Biochemist: The target is a putative toxin-antitoxin system toxin component of the PIN family, from Rhodospirillales.

Target sequence: MTQPIPQPDPAARQEVPLRAVLDTNILVAYALLDGGDLRRHAAIRRTVERVRAAGGLLGSAATMAELHGVLMRPGFDRYRPAAERRRFLAEIAAEVRLVEPASVARLCRDPEDDMFLAVALAAGSPWLVTVDKQLLAVRGVGRTRVLRPERFLDAVENPPRPTA

Starting binder: NEKNVPKEELEKLKKKLEKIIEELKKAEKINDTKTLAKILAILVKAATQINKVLPEVMALDPEDDKEYLIEAAEIIIKAIEEKMQ

This is the structural model for those sequences.
């Protein structure tokens, strides 16, 4: 059964599991937008798809509550029917690994941004993916790197060699 | 085993959710998104202590935010009662 000869089927079996915290706006943009419009949207789509395929979504009760509150705003009815947005929320809820957030010092000026860092620290996540400038200004906490979707994809797909 | 969660902890959680429902029914509406998020986070945390309840909570089709929170709490209470047998 466990032959040491890997096949080019889901290559994800040979990769280190891809674990990440994705901020709310990343998941909302994924749920609502067509991925062919902008380069940023294409990177968001690939980021979310790669992390979901790896089973690597990380969150907390607070981040899931925020995702629901934002995504279910009535103003989004013009982009996606509410039933589709609810189905997406249920999918994410079934996939996400929920952790109890770590206590963090105030690292961002917006306390709502601290909740993503708290998840990343508690889970030992290597990645926090965001487009939020205040989170990006943190750059990293512990082993967690804070990156835009494009930089996250580059880092995962083209890791630096371990030599100086 | 499903019964590793102490029945005393489940009963306490149920009573907490019942109090949340009682307070929500007294309120005319949820006035701000911060209050909504705080209550929902409590409910989501409760849901994670009960297997496979969170997707059902997220799939609810409520009339408004107050009804959403009440319906979510009721689903979680039902799951607690089933777990307590």
């Amino acid at each position: 059964m466990t032959q040491p000869i890997p096949q080019p089927d889901p290559a994800a079996r040979q990769e280190v599991p891809l674990r990440a915290v994705l901020d709310t706006n990343i998941l909302v943009a994924y749920a609502l937008l067509d991925g062919g419009d902008l380069r940023r949207h294409a990177a968001i789509r690939r980021t979310v798809e790669r992390v979901r395929a790896a089973g690597g979504l990380l969150g907390s009760a607070a981040t899931m509550a925020e995702l629901h509150g934002v995504l279910m705003r009535p103003g989004f009815d013009r982009y996606r029917p509410a039933a589709e947005r609810r189905r997406f929320l249920a999918e994410i809820a079934a996939e996400v690994r929920l952790v109890e957030p770590a206590s963090v010092a105030r690292l961002c000026r917006d306390p709502e941004d601290d909740m993503f860092l708290a998840v990343a620290l508690a889970a030992g996540s290597p990645w926090l993916v965001t487009v939020d400038k205040q989170l990006l200004a943190v750059r990293g906490v512990g082993r967690t790197r804070v990156l835009r979707p494009e930089r996250f994809l580059d880092a995962v797909e083209n890791p630096p060699r371990p030599t100086a | 085993n499903e019964k590793n969660v102490p029945k005393e902890e489940l009963e306490k959680l149920k009573k907490k959710l019942e109090k949340i429902i009682e307070e929500l029914k007294k309120a005319e509406k949820i006035n701000d998104t911060k209050t909504l998020a705080k209550i929902l986070a409590i409910l989501v945390k409760a849901a994670t202590q009960i297997n496979k309840v969170l997707p059902e909570v997220m799939a609810l089709d409520p009339e408004d935010d107050k009804e959403y929170l009440i319906e979510a709490a009721e689903i979680i209470i039902k799951a607690i009662e089933e777990k307590m047998q």

Structural biologist: Every structure and binding outcome here comes from computation rather than experiment.

Biochemist: Could L54I give the binder a tighter hold on the target?

Structural biologist: No, the predicted hold is looser. In the parent, meaning the best design so far, L54 sits in the binder's third helix and packs against target A93. With isoleucine, the binder has no reliable placement. Isoleucine is equally greasy but branches closer to the backbone, so shape may matter here.

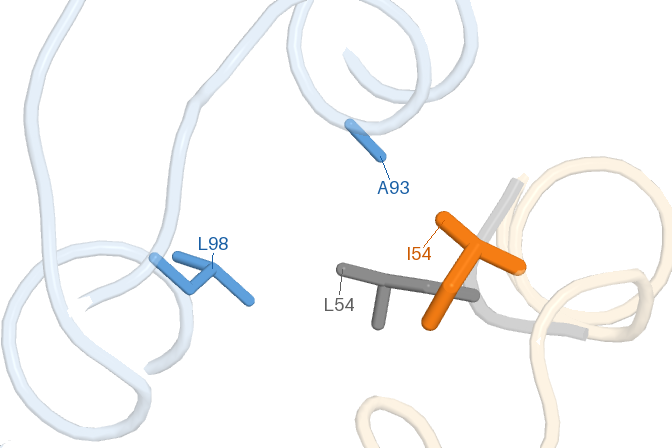
L54I overlaid on the parent's pose near target A93 and L98, with the old side chain gray, the new one orange and target residues blue. Throughout, dashed lines are the polar contacts of just the one model drawn; the text goes by what most predictions agree on, which may be fewer bonds.

Biochemist: Hypothetically, would Y68W make this binder worse or better?

Structural biologist: Worse, the model says. Y68, in the binder's fourth helix, packs against target H68 and hydrogen-bonds to it. Tryptophan is larger and lacks the hydroxyl, which may spoil that pairing, but the new complex is too uncertain to tell.

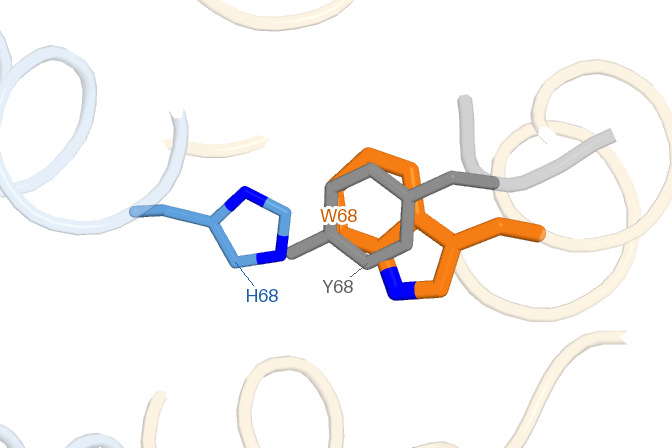
Y68W beside target H68.

Biochemist: Is L54F a good idea or a bad one for binding?

Structural biologist: A bad one; predicted binding drops sharply. Leucine's contact with target A93 gives way to no dependable docking at all. A broad, rigid ring may fit poorly where leucine rests.

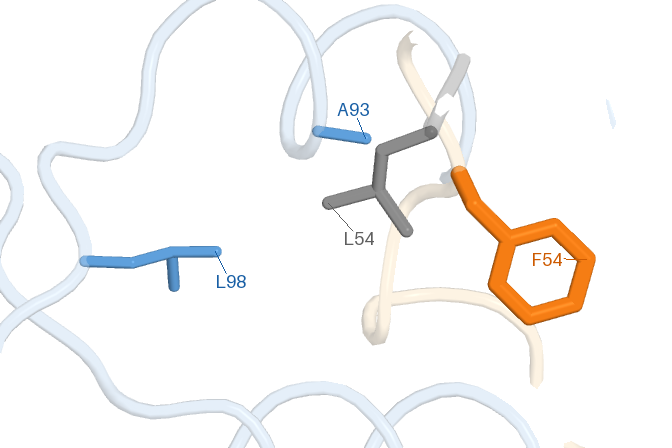
L54F overlaid on the parent's pose, with target A93 and L98.

Biochemist: True or false: with D64S and E71K, the binder no longer binds as well as the parent.

Structural biologist: False; it is predicted to bind better, and becomes the parent. Neither binder position, 64 in a loop or 71 in the fourth helix, touches the target steadily before or after. Binder M58 even loses its contact with target A93, so the contacts don't explain the gain. The binder becomes less negative, which might help, but neither substitution can take the credit alone.

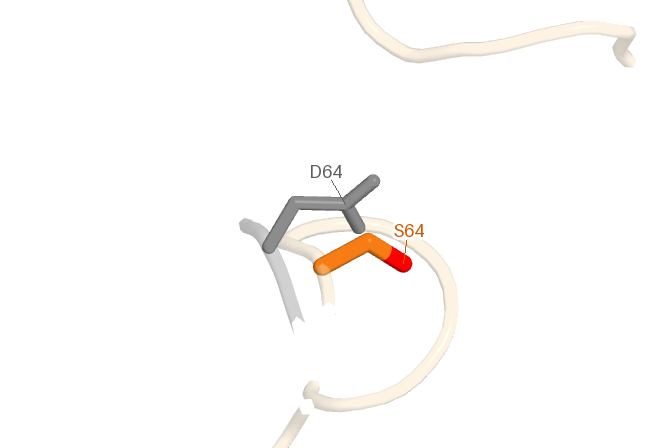
D64S, with no target residue close enough to draw.

Biochemist: Could A59L tighten the hold?

Structural biologist: No, it is expected to loosen. A59, in the binder's third helix, only grazes target R86 and A90. Leucine offers more surface for packing, yet leaves the binding pose unresolved. There may be too little room for it.

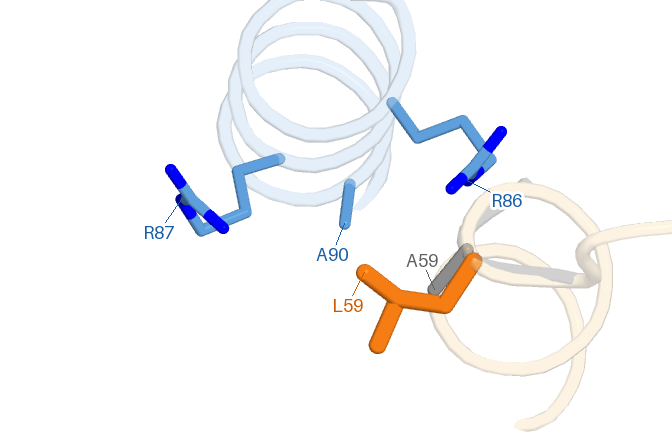
A59L with target R86, R87 and A90.

Biochemist: Would L54M together with D61L make binding worse or better?

Structural biologist: Much worse in the prediction, with no convincing complex. In the parent, L54 meets target A93, while the binder's loop residue D61 packs against target R86 and forms a salt bridge with it. Leucine cannot supply that negative charge, and methionine changes the shape at 54. Either or both could be responsible.

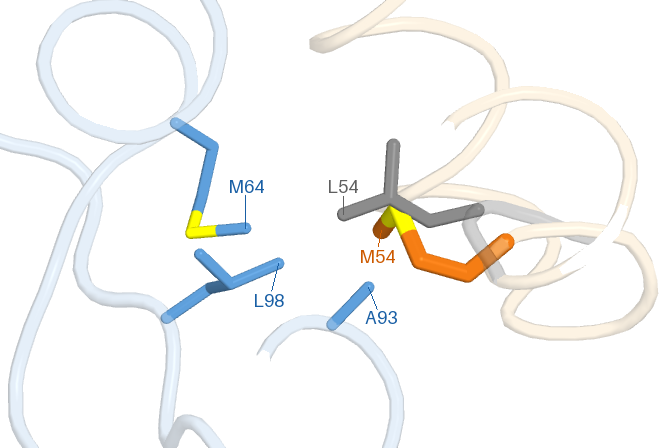
L54M overlaid on the parent's pose, with target M64, A93 and L98.

Biochemist: How about L40I, good idea or bad?

Structural biologist: Neither, really. Computed binding holds about steady, and the parent stays. L40, in the binder's second helix, packs against target A65 and H68, whereas isoleucine keeps only A65. Reaching the histidine from here seems dispensable.

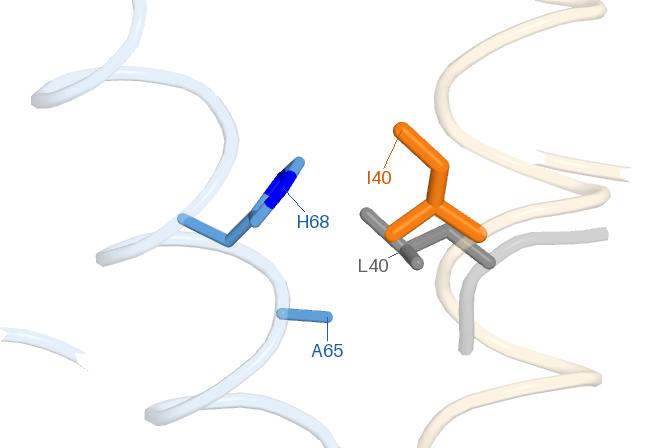
L40I with target A65 and H68.

Biochemist: True or false: combining L54I and P55F weakens binding.

Structural biologist: True, and the predicted loss is large. Binder P55 lies against target A90, A93 and A94, next to L54 on A93. The variant cannot be docked with confidence. Alanines make a shallow hydrophobic surface that suits a compact proline, and phenylalanine may hold the helices apart. L54I is already unfavorable alone, so P55F probably adds to the damage.

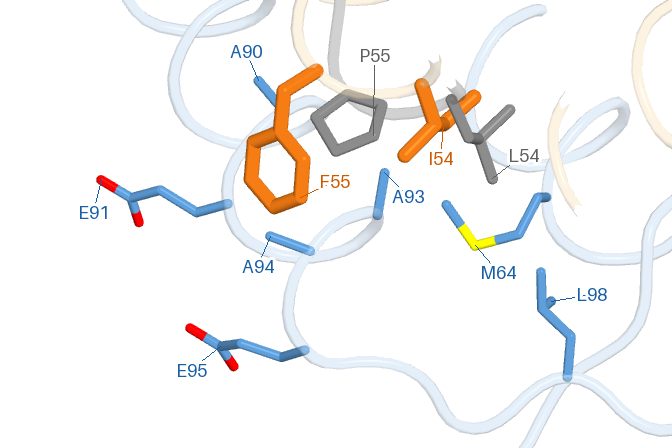
P55F and L54I overlaid on the parent's pose, with target M64, A90, E91, A93, A94, E95 and L98.

Biochemist: Could V44F with T48V give a firmer grip?

Structural biologist: No, the modelled grip is weaker. V44, in the binder's second helix, touches target A61 and A65; phenylalanine trades A61 for M64 and H68. In the following loop, T48 packs against target L98, and valine keeps that while adding A61. The wider hydrophobic contact doesn't account for the decline, and this pair alone cannot show which substitution is costly.

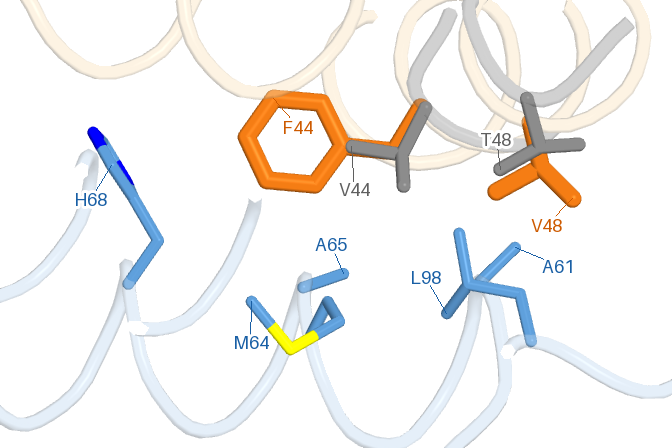
V44F and T48V with target A61, M64, A65, H68 and L98.

Biochemist: Suppose we make M58R. Worse or better?

Structural biologist: Far worse, by the prediction. M58, in the binder's third helix, nestles among target M64, H68 and L89. With arginine, no trustworthy pose emerges. Putting a positive charge into a largely hydrophobic patch, close to target R86, is probably expensive.

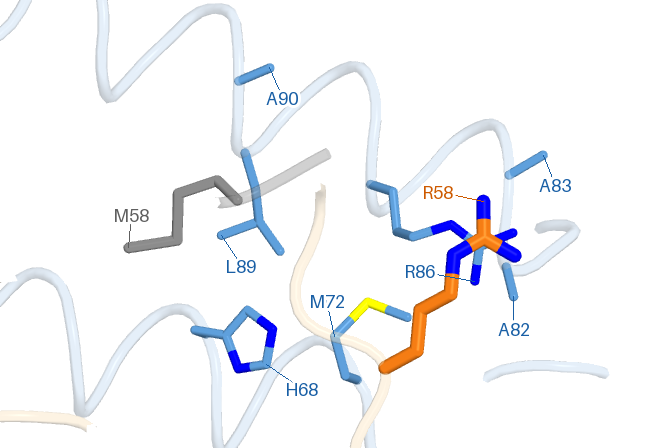
M58R overlaid on the parent's pose, with target H68, M72, A82, A83, R86, L89 and A90.

Biochemist: Is L54A a good or bad idea?

Structural biologist: Bad; expected affinity falls steeply, and the binder's position becomes uncertain. Alanine is probably too short to replace leucine's packing against target A93. Since isoleucine and phenylalanine also fare worse, this spot seems to want leucine's particular size and shape.

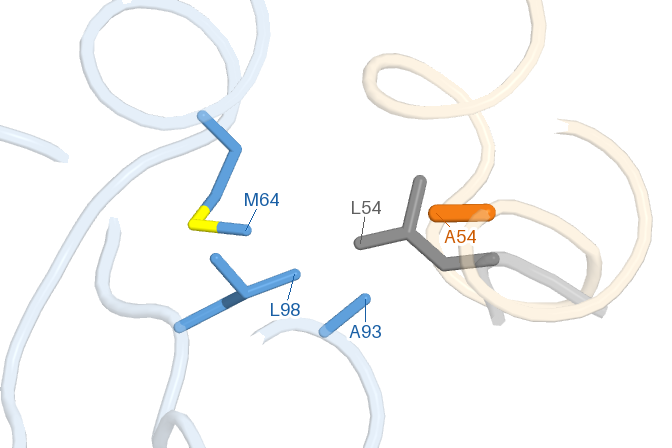
L54A with target M64, A93 and L98.

Biochemist: True or false: P55A leaves the binder binding less well than the parent.

Structural biologist: True, it is predicted to bind less well. Proline packs against target A90, A93 and A94, while alanine merely brushes them. Binder P62 gains a contact with target R86, evidently without compensating. The proline ring seems to fill space that a methyl group cannot.

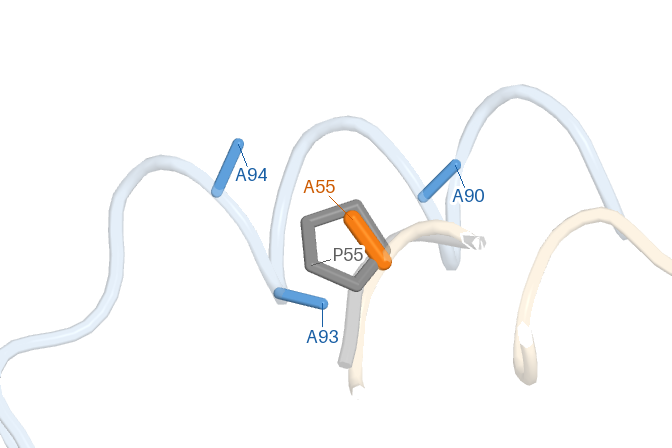
P55A with target A90, A93 and A94.

Biochemist: Could L60H plus D61N strengthen the hold?

Structural biologist: No, the computed hold is looser, and the docking is unreliable. In this binder loop, L60 only skims target R86, while D61 makes the salt bridge to it. Asparagine keeps roughly aspartate's shape without its charge. Both designs that remove this charge lose ground, suggesting that it matters, although each carries a second substitution.

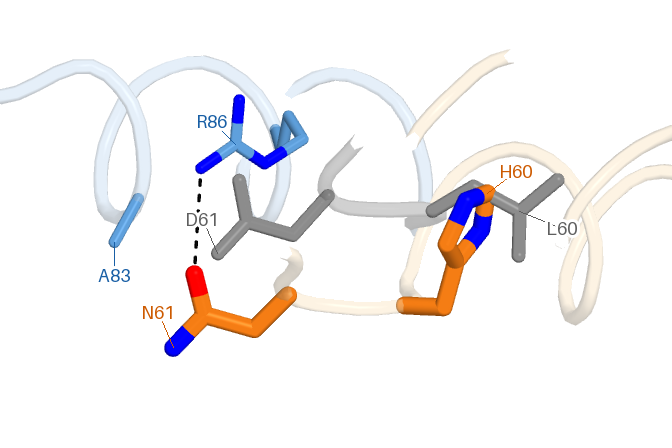
D61N and L60H with target A83 and R86.

Biochemist: Would M58L make the binder worse or better?

Structural biologist: The prediction is much worse. Methionine's packing with target M64, H68 and L89 is replaced by an ill-defined complex. Leucine is hydrophobic too, so charge cannot be the whole story at 58. The site may need a slender, flexible chain that is also uncharged.

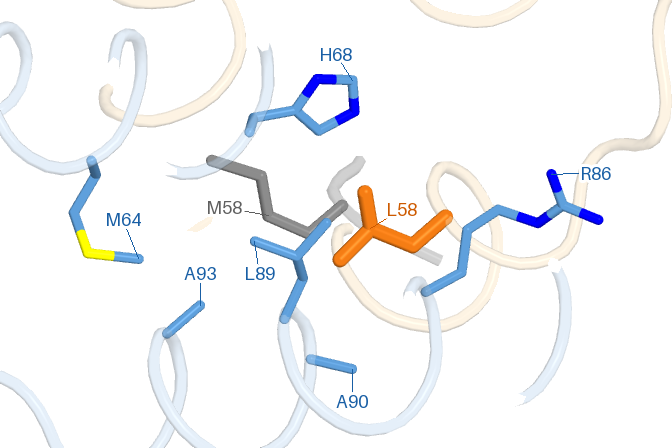
M58L with target M64, H68, R86, L89, A90 and A93.

Biochemist: And V44F by itself, good idea or bad?

Structural biologist: Neither; predicted binding is about the same, so the parent is kept. Phenylalanine retains valine's contacts with target A61 and A65 and adds M64 and H68, while binder M58 regains target A93. More contact brings no clear benefit. This suggests the earlier loss came from T48V or from the combination.

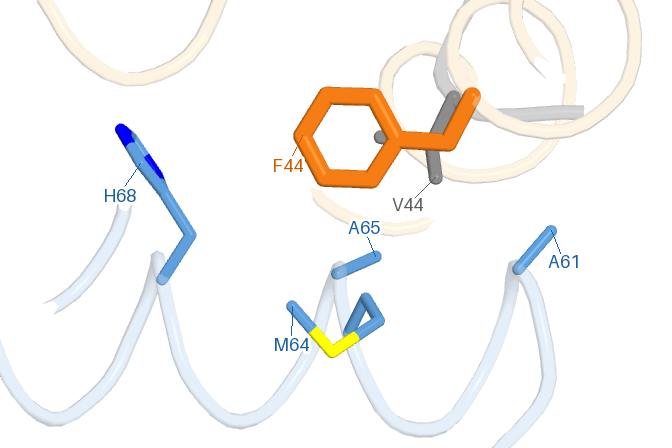
V44F with target A61, M64, A65 and H68.

Biochemist: True or false: with A41K, the binder holds on less well.

Structural biologist: False; modelled binding improves, and this is the new parent, retaining D64S and E71K. A41, in the binder's second helix, lightly touches target A61 and A65, and lysine only brushes A65. No salt bridge appears, so the contacts leave the gain unexplained. The added positive charge might act at longer range, as the target has E66 and E100 around this site.

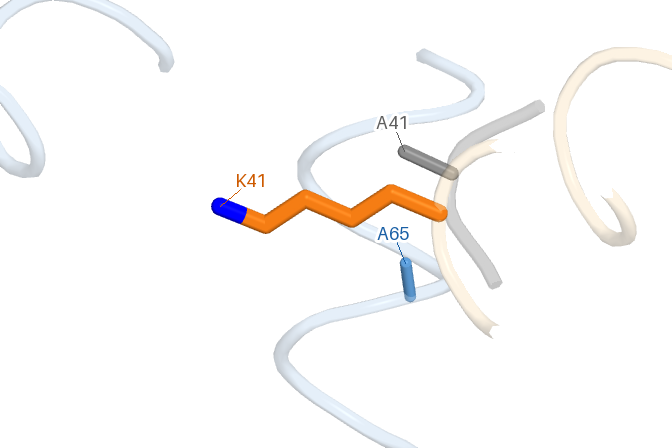
A41K beside target A65.

Biochemist: Could A47G give a tighter hold?

Structural biologist: Yes, a much tighter one is predicted, and the substitution is kept. Position 47, in the loop after the binder's second helix, has no steady target contact as either alanine or glycine, but the pose shifts. Binder K3 gains a salt bridge to target E100, and binder T33 and L36 now pack against target A65. Meanwhile, binder L40 leaves target H68, and binder V44 leaves target A61 and A65. Glycine permits backbone angles that alanine disfavors, which may let the helix settle differently.

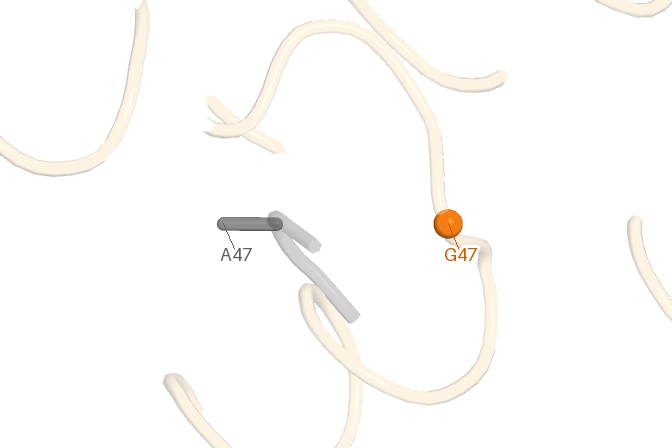
A47G with the old binder overlaid on the new pose, and no target residue near enough to draw.

Biochemist: Which design is best overall?

Structural biologist: That one, carrying A41K, A47G, D64S and E71K. Its modelled interface is confident, and its predicted binding is far better than the starting binder's.

Final binder: NEKNVPKEELEKLKKKLEKIIEELKKAEKINDTKTLAKILKILVKAGTQINKVLPEVMALDPESDKEYLIKAAEIIIKAIEEKMQ

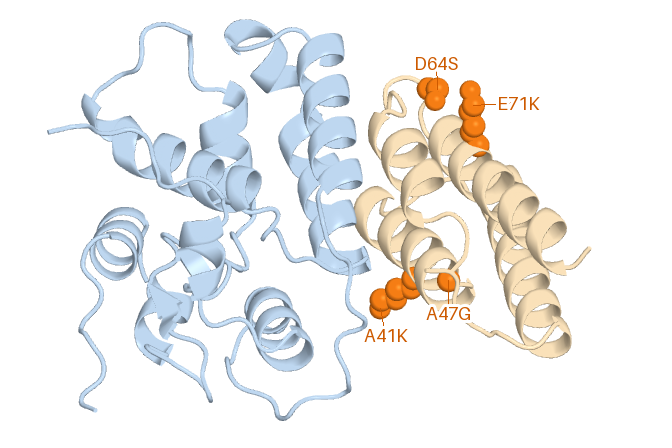
The whole final complex, with the target pale blue, the binder pale orange and side chains that differ from the start as orange spheres.

Biochemist: So what does this target want from a binder?

Structural biologist: The predictions favor closely fitted hydrophobic side chains on the binder's third helix. That means leucine at 54 against target A93 and L98, a compact proline at 55 over target A90, A93 and A94, and a flexible methionine at 58 among target M64, H68, L89 and A93.

Beside that core, they favor an acidic residue at binder 61 for target R86, and tyrosine over tryptophan at binder 68 against target H68. In the final model, the backbones of binder A59 and L60 hydrogen-bond to target R86 and H68 respectively, and binder P62 rests on target H68 and M72.

The second helix supplies more packing: binder T33 and L36 on target A65, L36 also on target H68, L40 on target A61, and V44 on target L98 and E100. Binder K3 pairs with that same glutamate. Positions 40 and 44 tolerate the other hydrophobic residues tried, though only the earlier pose speaks to that.

The predictions argue against reshaping binder 54, 55 or 58, enlarging 59 and, less certainly, neutralizing 61. The improvements they favor lie at the edge of the interface or outside it: a less negative binder surface and a glycine at 47.